# Changes to a nanobody against an MXAN-0049 immunity protein

The target was the Immunity MXAN-0049 protein domain-containing protein from Enterobacteriaceae.

Target sequence: MYYRVTETYDDDLYTDATVINMEDVMSFRVTIPQKLGNSFPLLHLKLDSDLRPNDYFKSGPFVIVSSKMKAILESFNAEYEFFDVVITSDKTTYPKGDYFFAHLLCAIDFINKKQSIYKPYDSNDAFIEKVEKLIINERTLHGSPVAMLKNCFENITIYQDKLVEKLIKESVLGIEYEKLTSEI

Starting nanobody, numbered sequentially along the chain: EVQLVESGGGVVQPGGSLRLSCAASGFTLGLFNMYWYRQAAGIERELIASIFSWGYTRYVDSVKGRFTISRDNSENTMYLQMNSLRAEDTGLYYCARGFPWPLEPDEEELYWGQGTLVTVSS

The predicted pose of the binder on its target:
């Protein structure tokens, strides 16, 4: 059983942060499930408020996770690279070790195209622009705890139910979960 | 089919303003990184403004503070508001669609509009 995960829309909990050293990271392919490697620089974020950042949020293309969430992801052997982040607000600094850029390395073609509703990007149906209704082929996942949809321009990331249960149990903040329909 | 149609170009005096539009069809504009380029006669195209899929904007120094890139996702249209126009702003203005990756545009991978002419002269 799998869930689609997205950043929370709750205005009271929403974390709004901007990358302030974008010029340092522009050349890296941060949306592609390939290792970025040790040359990836320290990512600097600035918060829009003085509220503590969520355990999970996005700043542009960068998925940011707290050290608590990182430990949970590692305990499931989720295929991530983690990179250091510094986050600042007007009053507070969150140094390296408090938060990480979590770069997902696992991409799987888990979509059931016959039962899903999606917009193809090209005439070959090789790439997907956007998915309106997602039905998944759970067999293709082979029990993977985390995967992103392969060959899709819309970022679609799914978590296994056991991982979701652990994240909820540990009160990890900032994630919305949508239970998915599977064909086995 | 994918199309980008620029409009809003014209003749304007120095210090004047123009608003360019880039109407997109065949794709969801807000999912892609979008760009404005300009080309003066006899010169290569110059990237002048970017709007990334998540809304972040960048400008080349020569237009910063004078030009504003924006979009309206409900109308699938991108805009360039050009204020305090100068003679050196004269040229053909193109909108372009990039992939969500890489963040720096590779001009060989861009999808280009036809361009709209801006002339700044007394």
């Amino acid at each position: 059983m799998y869930y689609r995960v997205t950043e929370t829309y709750d205005d009271d909990l929403y974390t709004d942060a901007t990358v302030i050293n974008m010029e340092d990271v522009m050349s890296f392919r941060v949306t592609i499930p390939q290792k970025l490697g040790n040359s990836f620089p320290l990512l600097h974020l600035k918060l829009d408020s003085d509220l503590r950042p969520n355990d999970y949020f996005k700043s542009g293309p960068f998925v940011i996770v707290s050290s608590k969430m990182k430990a949970i992801l590692e305990s499931f052997n989720a295929e991530y690279e983690f990179f250091d982040v510094v986050i600042t607000s007007d009053k507070t600094t969150y140094p390296k070790g408090d938060y990480f850029f979590a770069h997902l390395l696992c991409a799987i073609d888990f979509i059931n195209k016959k039962q899903s509703i999606y917009k193809p990007y090209d005439s070959n149906d090789a790439f997907i622009e956007k998915v309106e209704k997602l039905i998944i082929n759970e067999r293709t996942l082979h029990g993977s705890p985390v995967a992103m949809l392969k060959n899709c321009f819309e970022n679609i990331t799914i978590y296994q139910d056991k991982l979701v249960e652990k994240l909820i149990k540990e009160s990890v903040l900032g994630i919305e979960y949508e239970k998915l329909t599977s064909e086995i | 089919e994918v199309q980008l149609v620029e409009s809003g170009g014209g003749v304007v005096q120095p210090g004047g303003s123009l608003r360019l539009s880039c109407a997109a069809s065949g794709f969801t504009l807000g999912l892609f990184n979008m760009y404005w380029y300009r080309q003066a006669a006899g010169i290569e195209r110059e990237l002048i403004a970017s709007i990334f899929s998540w809304g972040y904007t960048r400008y080349v120094d020569s237009v910063k503070g004078r030009f504003t890139i924006s979009r309206d996702n409900s109308e699938n249209t991108m805009y360039l508001q050009m204020n305090s126009l100068r003679a050196e702003d004269t040229g053909l203005y193109y909108c372009a669609r990039g992939f969500p990756w890489p963040l720096e545009p590779d001009e060989e991978e861009l999808y280009w509009g036809q361009g709209t002419l801006v002339t700044v002269s007394s």

Every structure and effect on binding described here was computed by a predictive model rather than measured.

## P100→W

The change P100→W was made in the binder's CDR3 loop, and the predicted outcome for binding was a decline. Proline had rested against target F153, whereas the tryptophan variant could not be placed reliably on the target. Proline is compact and restricts the backbone, so its replacement may have crowded the site or altered the loop's shape. The starting design remained the running best.

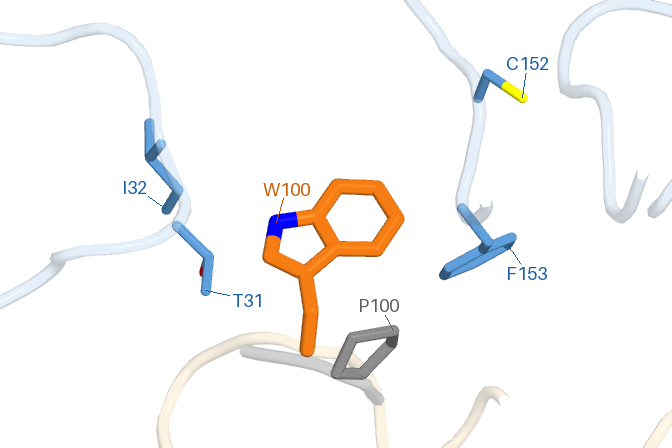
P100→W beside target T31, I32, C152 and F153, with the old side chain gray, the new one orange and target residues blue. The close-ups each come from a single predicted structure, whose polar contacts are dashed; the discussion ignores those that don't recur across predictions.

## L31→F and R58→K

When L31→F in CDR1 and R58→K in CDR2 were introduced, predicted binding weakened. Phenylalanine met target K130 as leucine had. Lysine kept arginine's contact with target M26 but lost its salt bridge to target E23, suggesting that charge alone could not replace arginine's reach and geometry. The two effects were not separated, and neither change was kept.

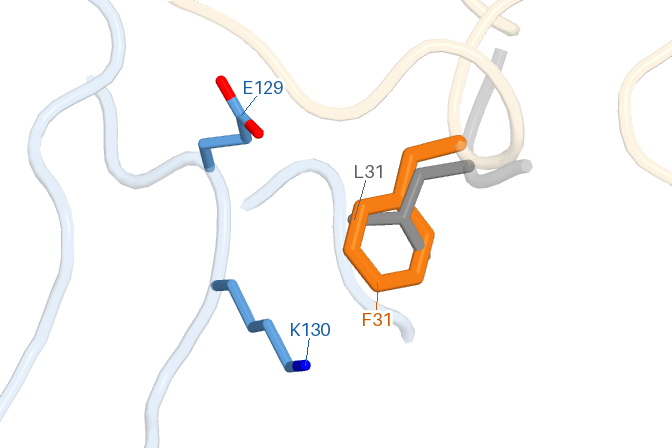
L31→F with target E129 and K130.

## F32→I and F99→I

For the variant with F32→I and F99→I, binding was expected to be far weaker than the running best's. Both binder phenylalanines had lain against target Y121 and F153, and F32 also met target E129. The variant had no dependable modelled placement and was discarded. Isoleucine is still hydrophobic, so the flat aromatic shape probably mattered at one or both positions.

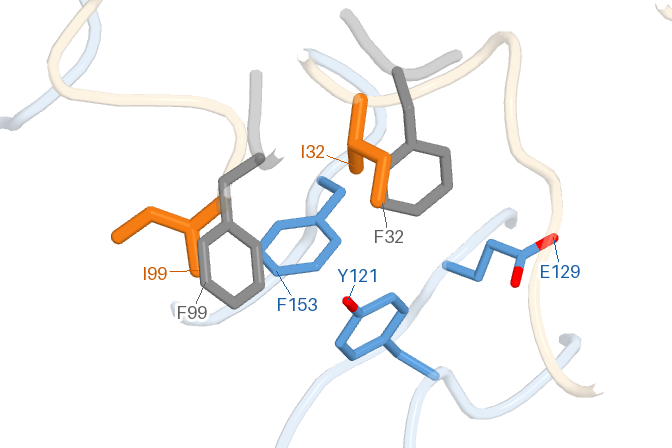
F32→I and F99→I with target Y121, E129 and F153.

## F52→Y and L103→F

The complex bearing F52→Y in CDR2 and L103→F in CDR3 was predicted to be tighter than with the running best. Binder Y52 preserved the contact with target M26, while F103 retained target M22 and M26 and also reached V30. Elsewhere, binder Y56 gained a hydrogen bond to target E23.

The larger side chain at 103 plausibly covered this hydrophobic patch more fully, although neither change was tested alone. Both were carried forward.

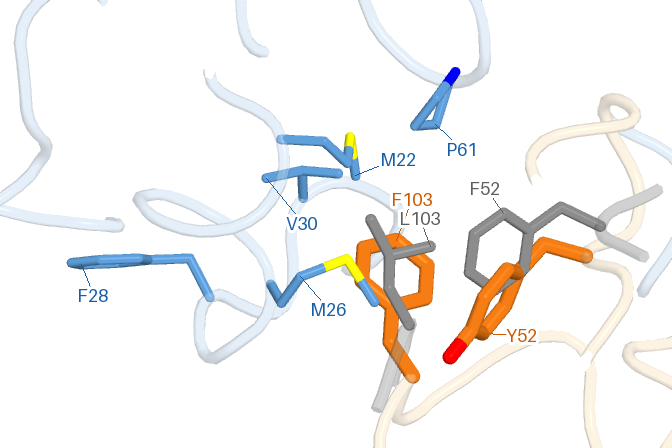
L103→F and F52→Y with target M22, M26, F28, V30 and P61.

## L31→D and R97→M

Adding L31→D and R97→M was predicted to make binding much weaker. Binder L31 had only grazed target E129 and K130, while R97 lay against target Y121 and hydrogen-bonded to it. The variant's position on the target was uncertain. Aspartate may have been repelled by E129, and methionine was unlikely to replace the hydrogen bond. Both changes were dropped.

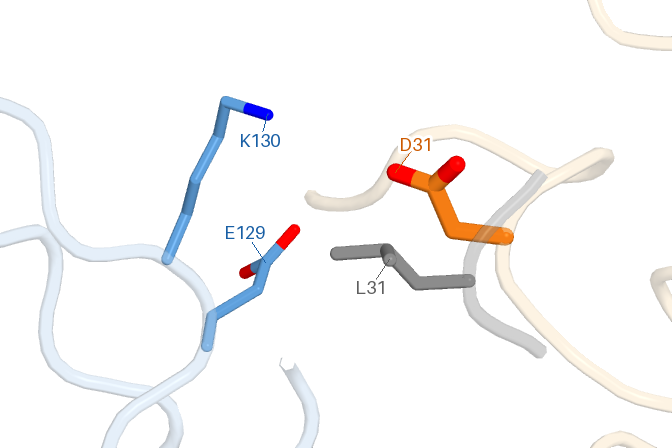
L31→D with target E129 and K130.

## F27→L and P102→W

Once F27→L and P102→W were made, the binder was predicted to grip the target more tightly than the running best did. CDR1 position 27 brushed target K119 and E129 with either side chain. In CDR3, P102 had lacked a consistent partner, but W102 lay against target R29.

A tryptophan ring offers a broad, electron-rich face that suits arginine, which makes this contact a plausible source of the gain, though a contribution from L27 could not be excluded. The pair joined the running best.

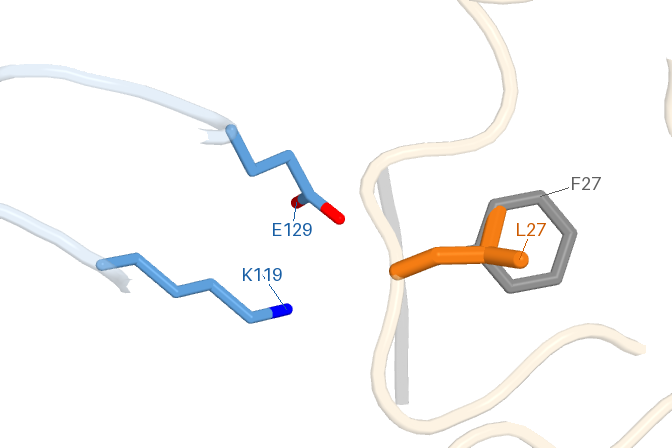
F27→L with target K119 and E129.

## L31→F and W101→G

The changes L31→F and W101→G were made together, and the computed result was a decline in binding. Binder position 31 kept target E129 and exchanged E154 for K130. Binder W101 had pressed against target I32 and F153, whereas glycine only skimmed R29, T31 and I32. Removing the ring probably cost hydrophobic contact and may have loosened CDR3. The variant was set aside.

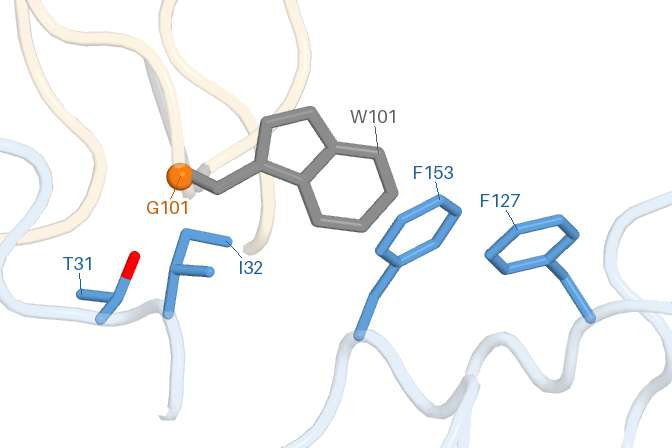
W101→G with target T31, I32, F127 and F153.

## E104→M

With E104→M introduced into CDR3, modelled binding weakened. Glutamate had leaned on target M26, but methionine made only glancing contact with target R29 and I32, and the binder shifted position.

Binder W101 gained contact with target M26 and a backbone hydrogen bond to T31, but left I32 and F153. Binder W102 also parted from target R29. The new contacts apparently did not repay those lost, and E104 was retained.

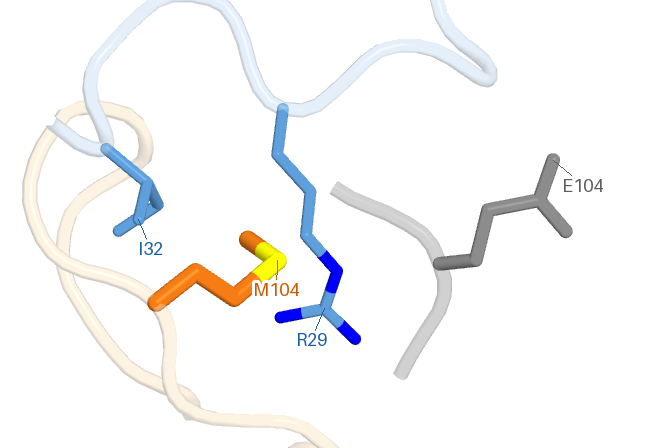
E104→M with target R29 and I32, the old binder laid onto the new pose.

## F32→V and R58→L

The variant combining F32→V and R58→L was expected to bind far more weakly than the running best. It removed both the ring that met target Y121, E129 and F153 and the arginine that bridged to target E23 and touched M26. No reliable complex emerged, so the new contacts were unknown, but the smaller aliphatic side chains presumably could not fill those roles. Neither was adopted.

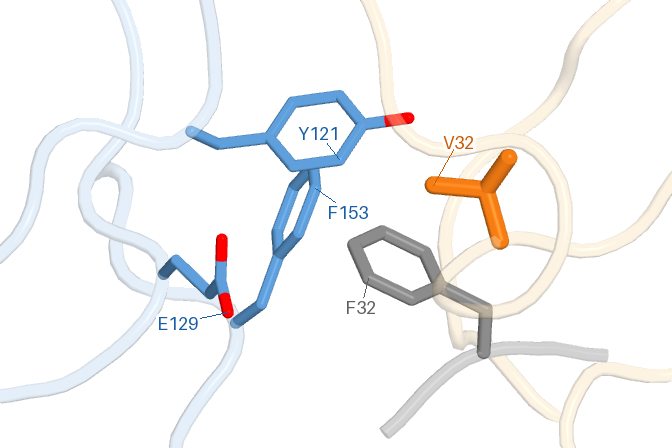
F32→V with target Y121, E129 and F153.

## R97→Y

The complex with the binder bearing R97→Y was predicted to be much tighter than with the running best. At the base of CDR3, arginine had offered a hydrogen bond to target Y121. Tyrosine supplied a hydrogen bond too, and also nestled against that residue. In addition, binder L27 came into contact with target Y121, and binder Y56 with target M26.

Because this change was made alone, the gain could be assigned to it. A ring carrying a hydroxyl probably suited Y121 by satisfying its polar and aromatic character together. This variant became the running best.

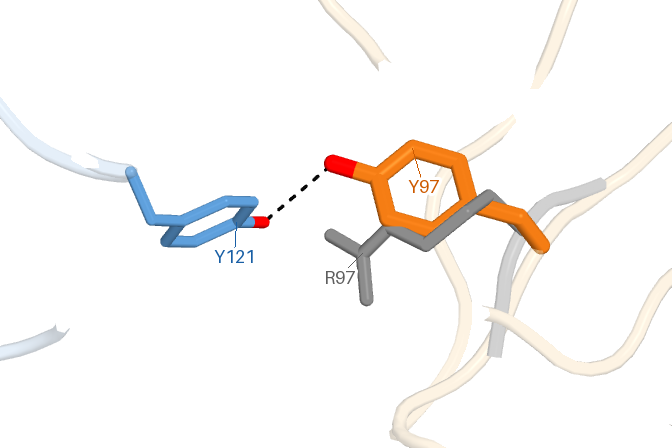
R97→Y with target Y121.

## L31→F and F103→E

Adding L31→F and F103→E made computed binding far weaker. Binder L31 had touched target E129, while F103 had covered target M22, M26, V30 and P61. The variant could not be positioned with confidence. Burying a charge among those nonpolar residues would be costly, so glutamate was the likelier cause, particularly as the other variants containing F31 declined less. The pair was rejected.

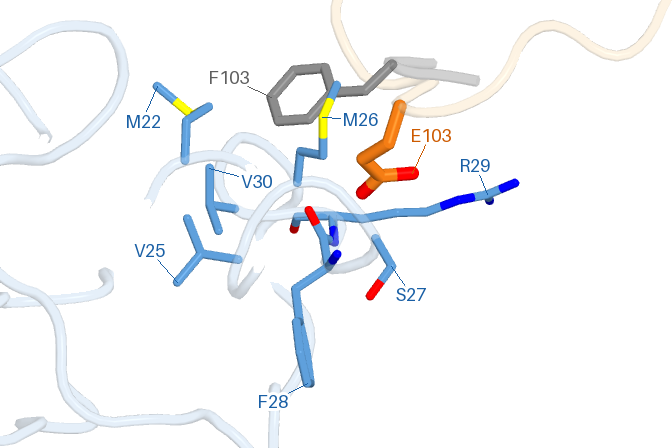
F103→E with target M22, V25, M26, S27, F28, R29 and V30.

## L31→F and E104→S

Once L31→F and E104→S were made, the modelled binder held the target more loosely than the running best did. Binder position 31 moved from target E129 to K130 and E154, and binder L27 lost target Y121. Serine gave up glutamate's contact with target M26 and found no lasting substitute, perhaps because it was too short. Either change could have been responsible, and neither was kept.

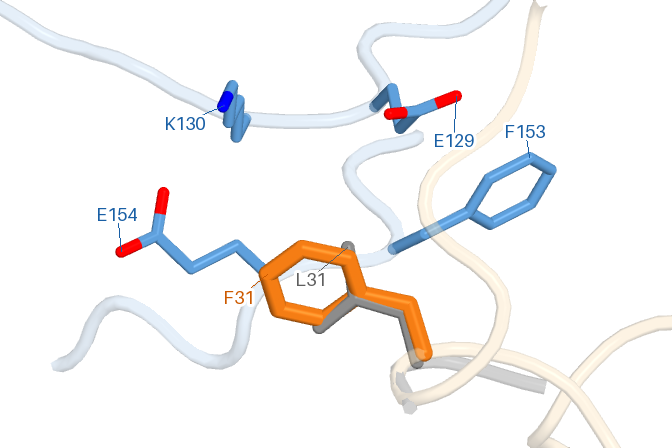
L31→F with target E129, K130, F153 and E154.

## R58→Y and Y97→R

The binder received R58→Y and Y97→R, and the predicted outcome was a large decline in binding. Binder Y58 still touched target M26 but could not form the salt bridge to E23. The restored R97 hydrogen-bonded to target Y121 without tyrosine's close packing.

Binder L27 also lost target Y121, Y52 lost target M26, and Y56 lost its hydrogen bond to target E23. New contacts from binder F103 to target F62 and from binder E104 to target S27 evidently did not compensate. The running best was unchanged.

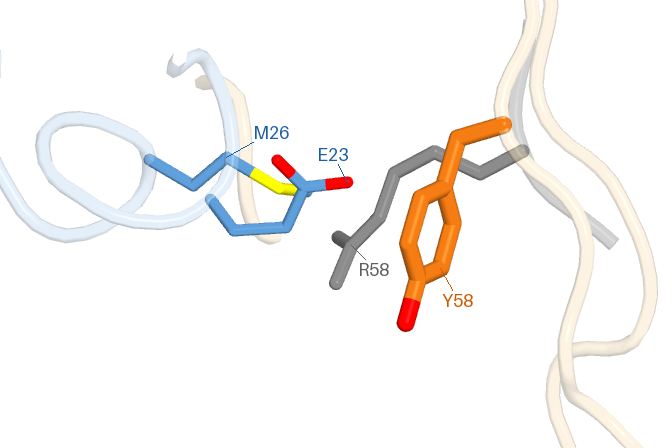
R58→Y with target E23 and M26.

## L27→F and W101→L

When L27→F and W101→L were introduced, predicted binding weakened sharply. Binder L27 had sat against target Y121, whereas phenylalanine only brushed Y121 and E129. Binder L101 kept target I32 and gained a backbone hydrogen bond to T31, but lost F153. Loosening the hold on both target rings at once may explain the size of the decline. Both changes were discarded.

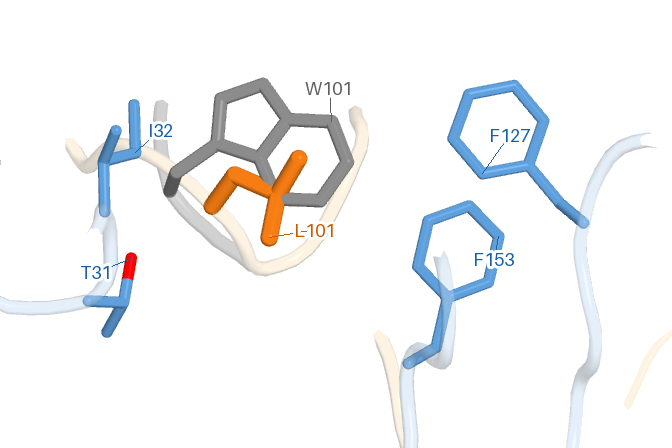
W101→L with target T31, I32, F127 and F153.

## G26→N and F32→E

For the variant with G26→N and F32→E, expected binding was much weaker than the running best's. Binder position 26 remained at the fringe of target K119 and E129. Position 32, however, lost its packing against target Y121, E129 and F153 and brought a negative charge close to E129, which binder L31 also left. Lost packing and repulsion pointed to glutamate as the likely cause. The variant was not retained.

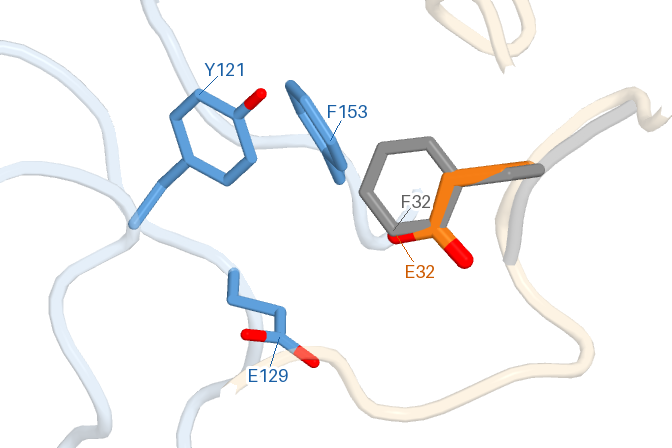
F32→E with target Y121, E129 and F153.

## Y56→H

The complex bearing Y56→H in CDR2 was computed to be looser than with the running best. Tyrosine had spanned target M22 and M26 while hydrogen-bonding to E23, but histidine kept only M22. Although histidine is also aromatic and polar, it was probably too short to serve the same partners. Y56 stayed.

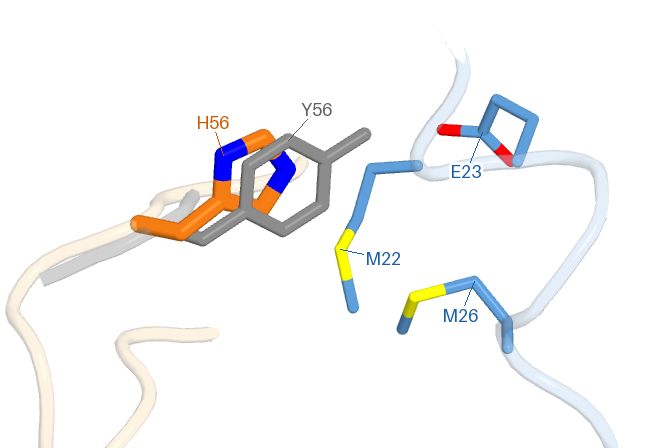
Y56→H with target M22, E23 and M26.

## L31→D and P100→Q

Adding L31→D and P100→Q was expected to make binding far weaker. Binder L31 had contacted target E129, and P100 target F153, but the variant gave no trustworthy arrangement for comparison. Repulsion between aspartate and E129, loss of proline's rigidity, or both could account for the result. Neither change was carried forward.

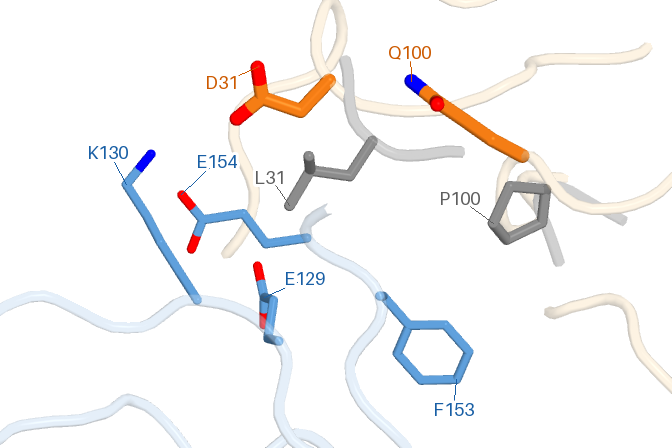
P100→Q and L31→D with target E129, K130, F153 and E154.

## The final design

The best design overall carried F27→L, F52→Y, R97→Y, P102→W and L103→F. Its interface was modelled with confidence, and its predicted binding was far stronger than the starting design's.

Final sequence: EVQLVESGGGVVQPGGSLRLSCAASGLTLGLFNMYWYRQAAGIERELIASIYSWGYTRYVDSVKGRFTISRDNSENTMYLQMNSLRAEDTGLYYCAYGFPWWFEPDEEELYWGQGTLVTVSS

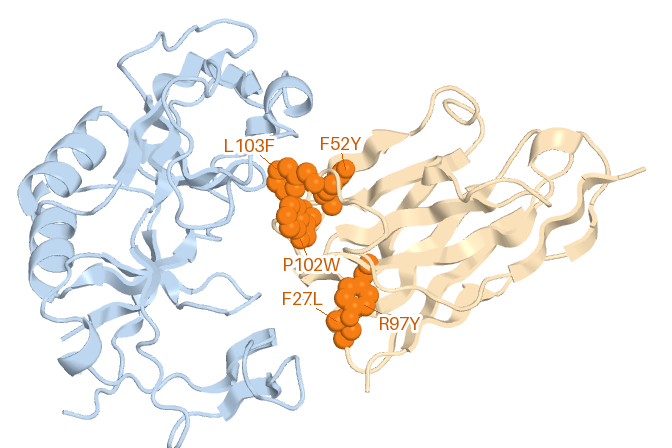
The final complex, with the target pale blue, the binder pale orange and side chains that differ from the start as orange spheres.

## What the target wants from a binder

The predictions favored aromatic packing around target Y121 and F153, supplied by binder F32, Y97, F99 and W101 and supported by L27 and a compact P100. The clearest single gain came from tyrosine at 97, which combined packing with a hydrogen bond.

Around target M22 and M26, they favored rings at binder Y52, Y56 and F103, with Y56 and R58 engaging target E23 and E104 resting on M26. Binder W102 added a broad face against target R29. Binder T28 and W54 also made contacts but were never varied.

The predictions disfavored smaller side chains at binder positions 32, 56, 99 and 101, acids near target E129 or in the methionine patch, and every tested replacement of binder L31, R58, P100 or E104. Much of this evidence came from paired changes, so the cautions were firmest for Y56, P100 and E104, each of which was changed alone.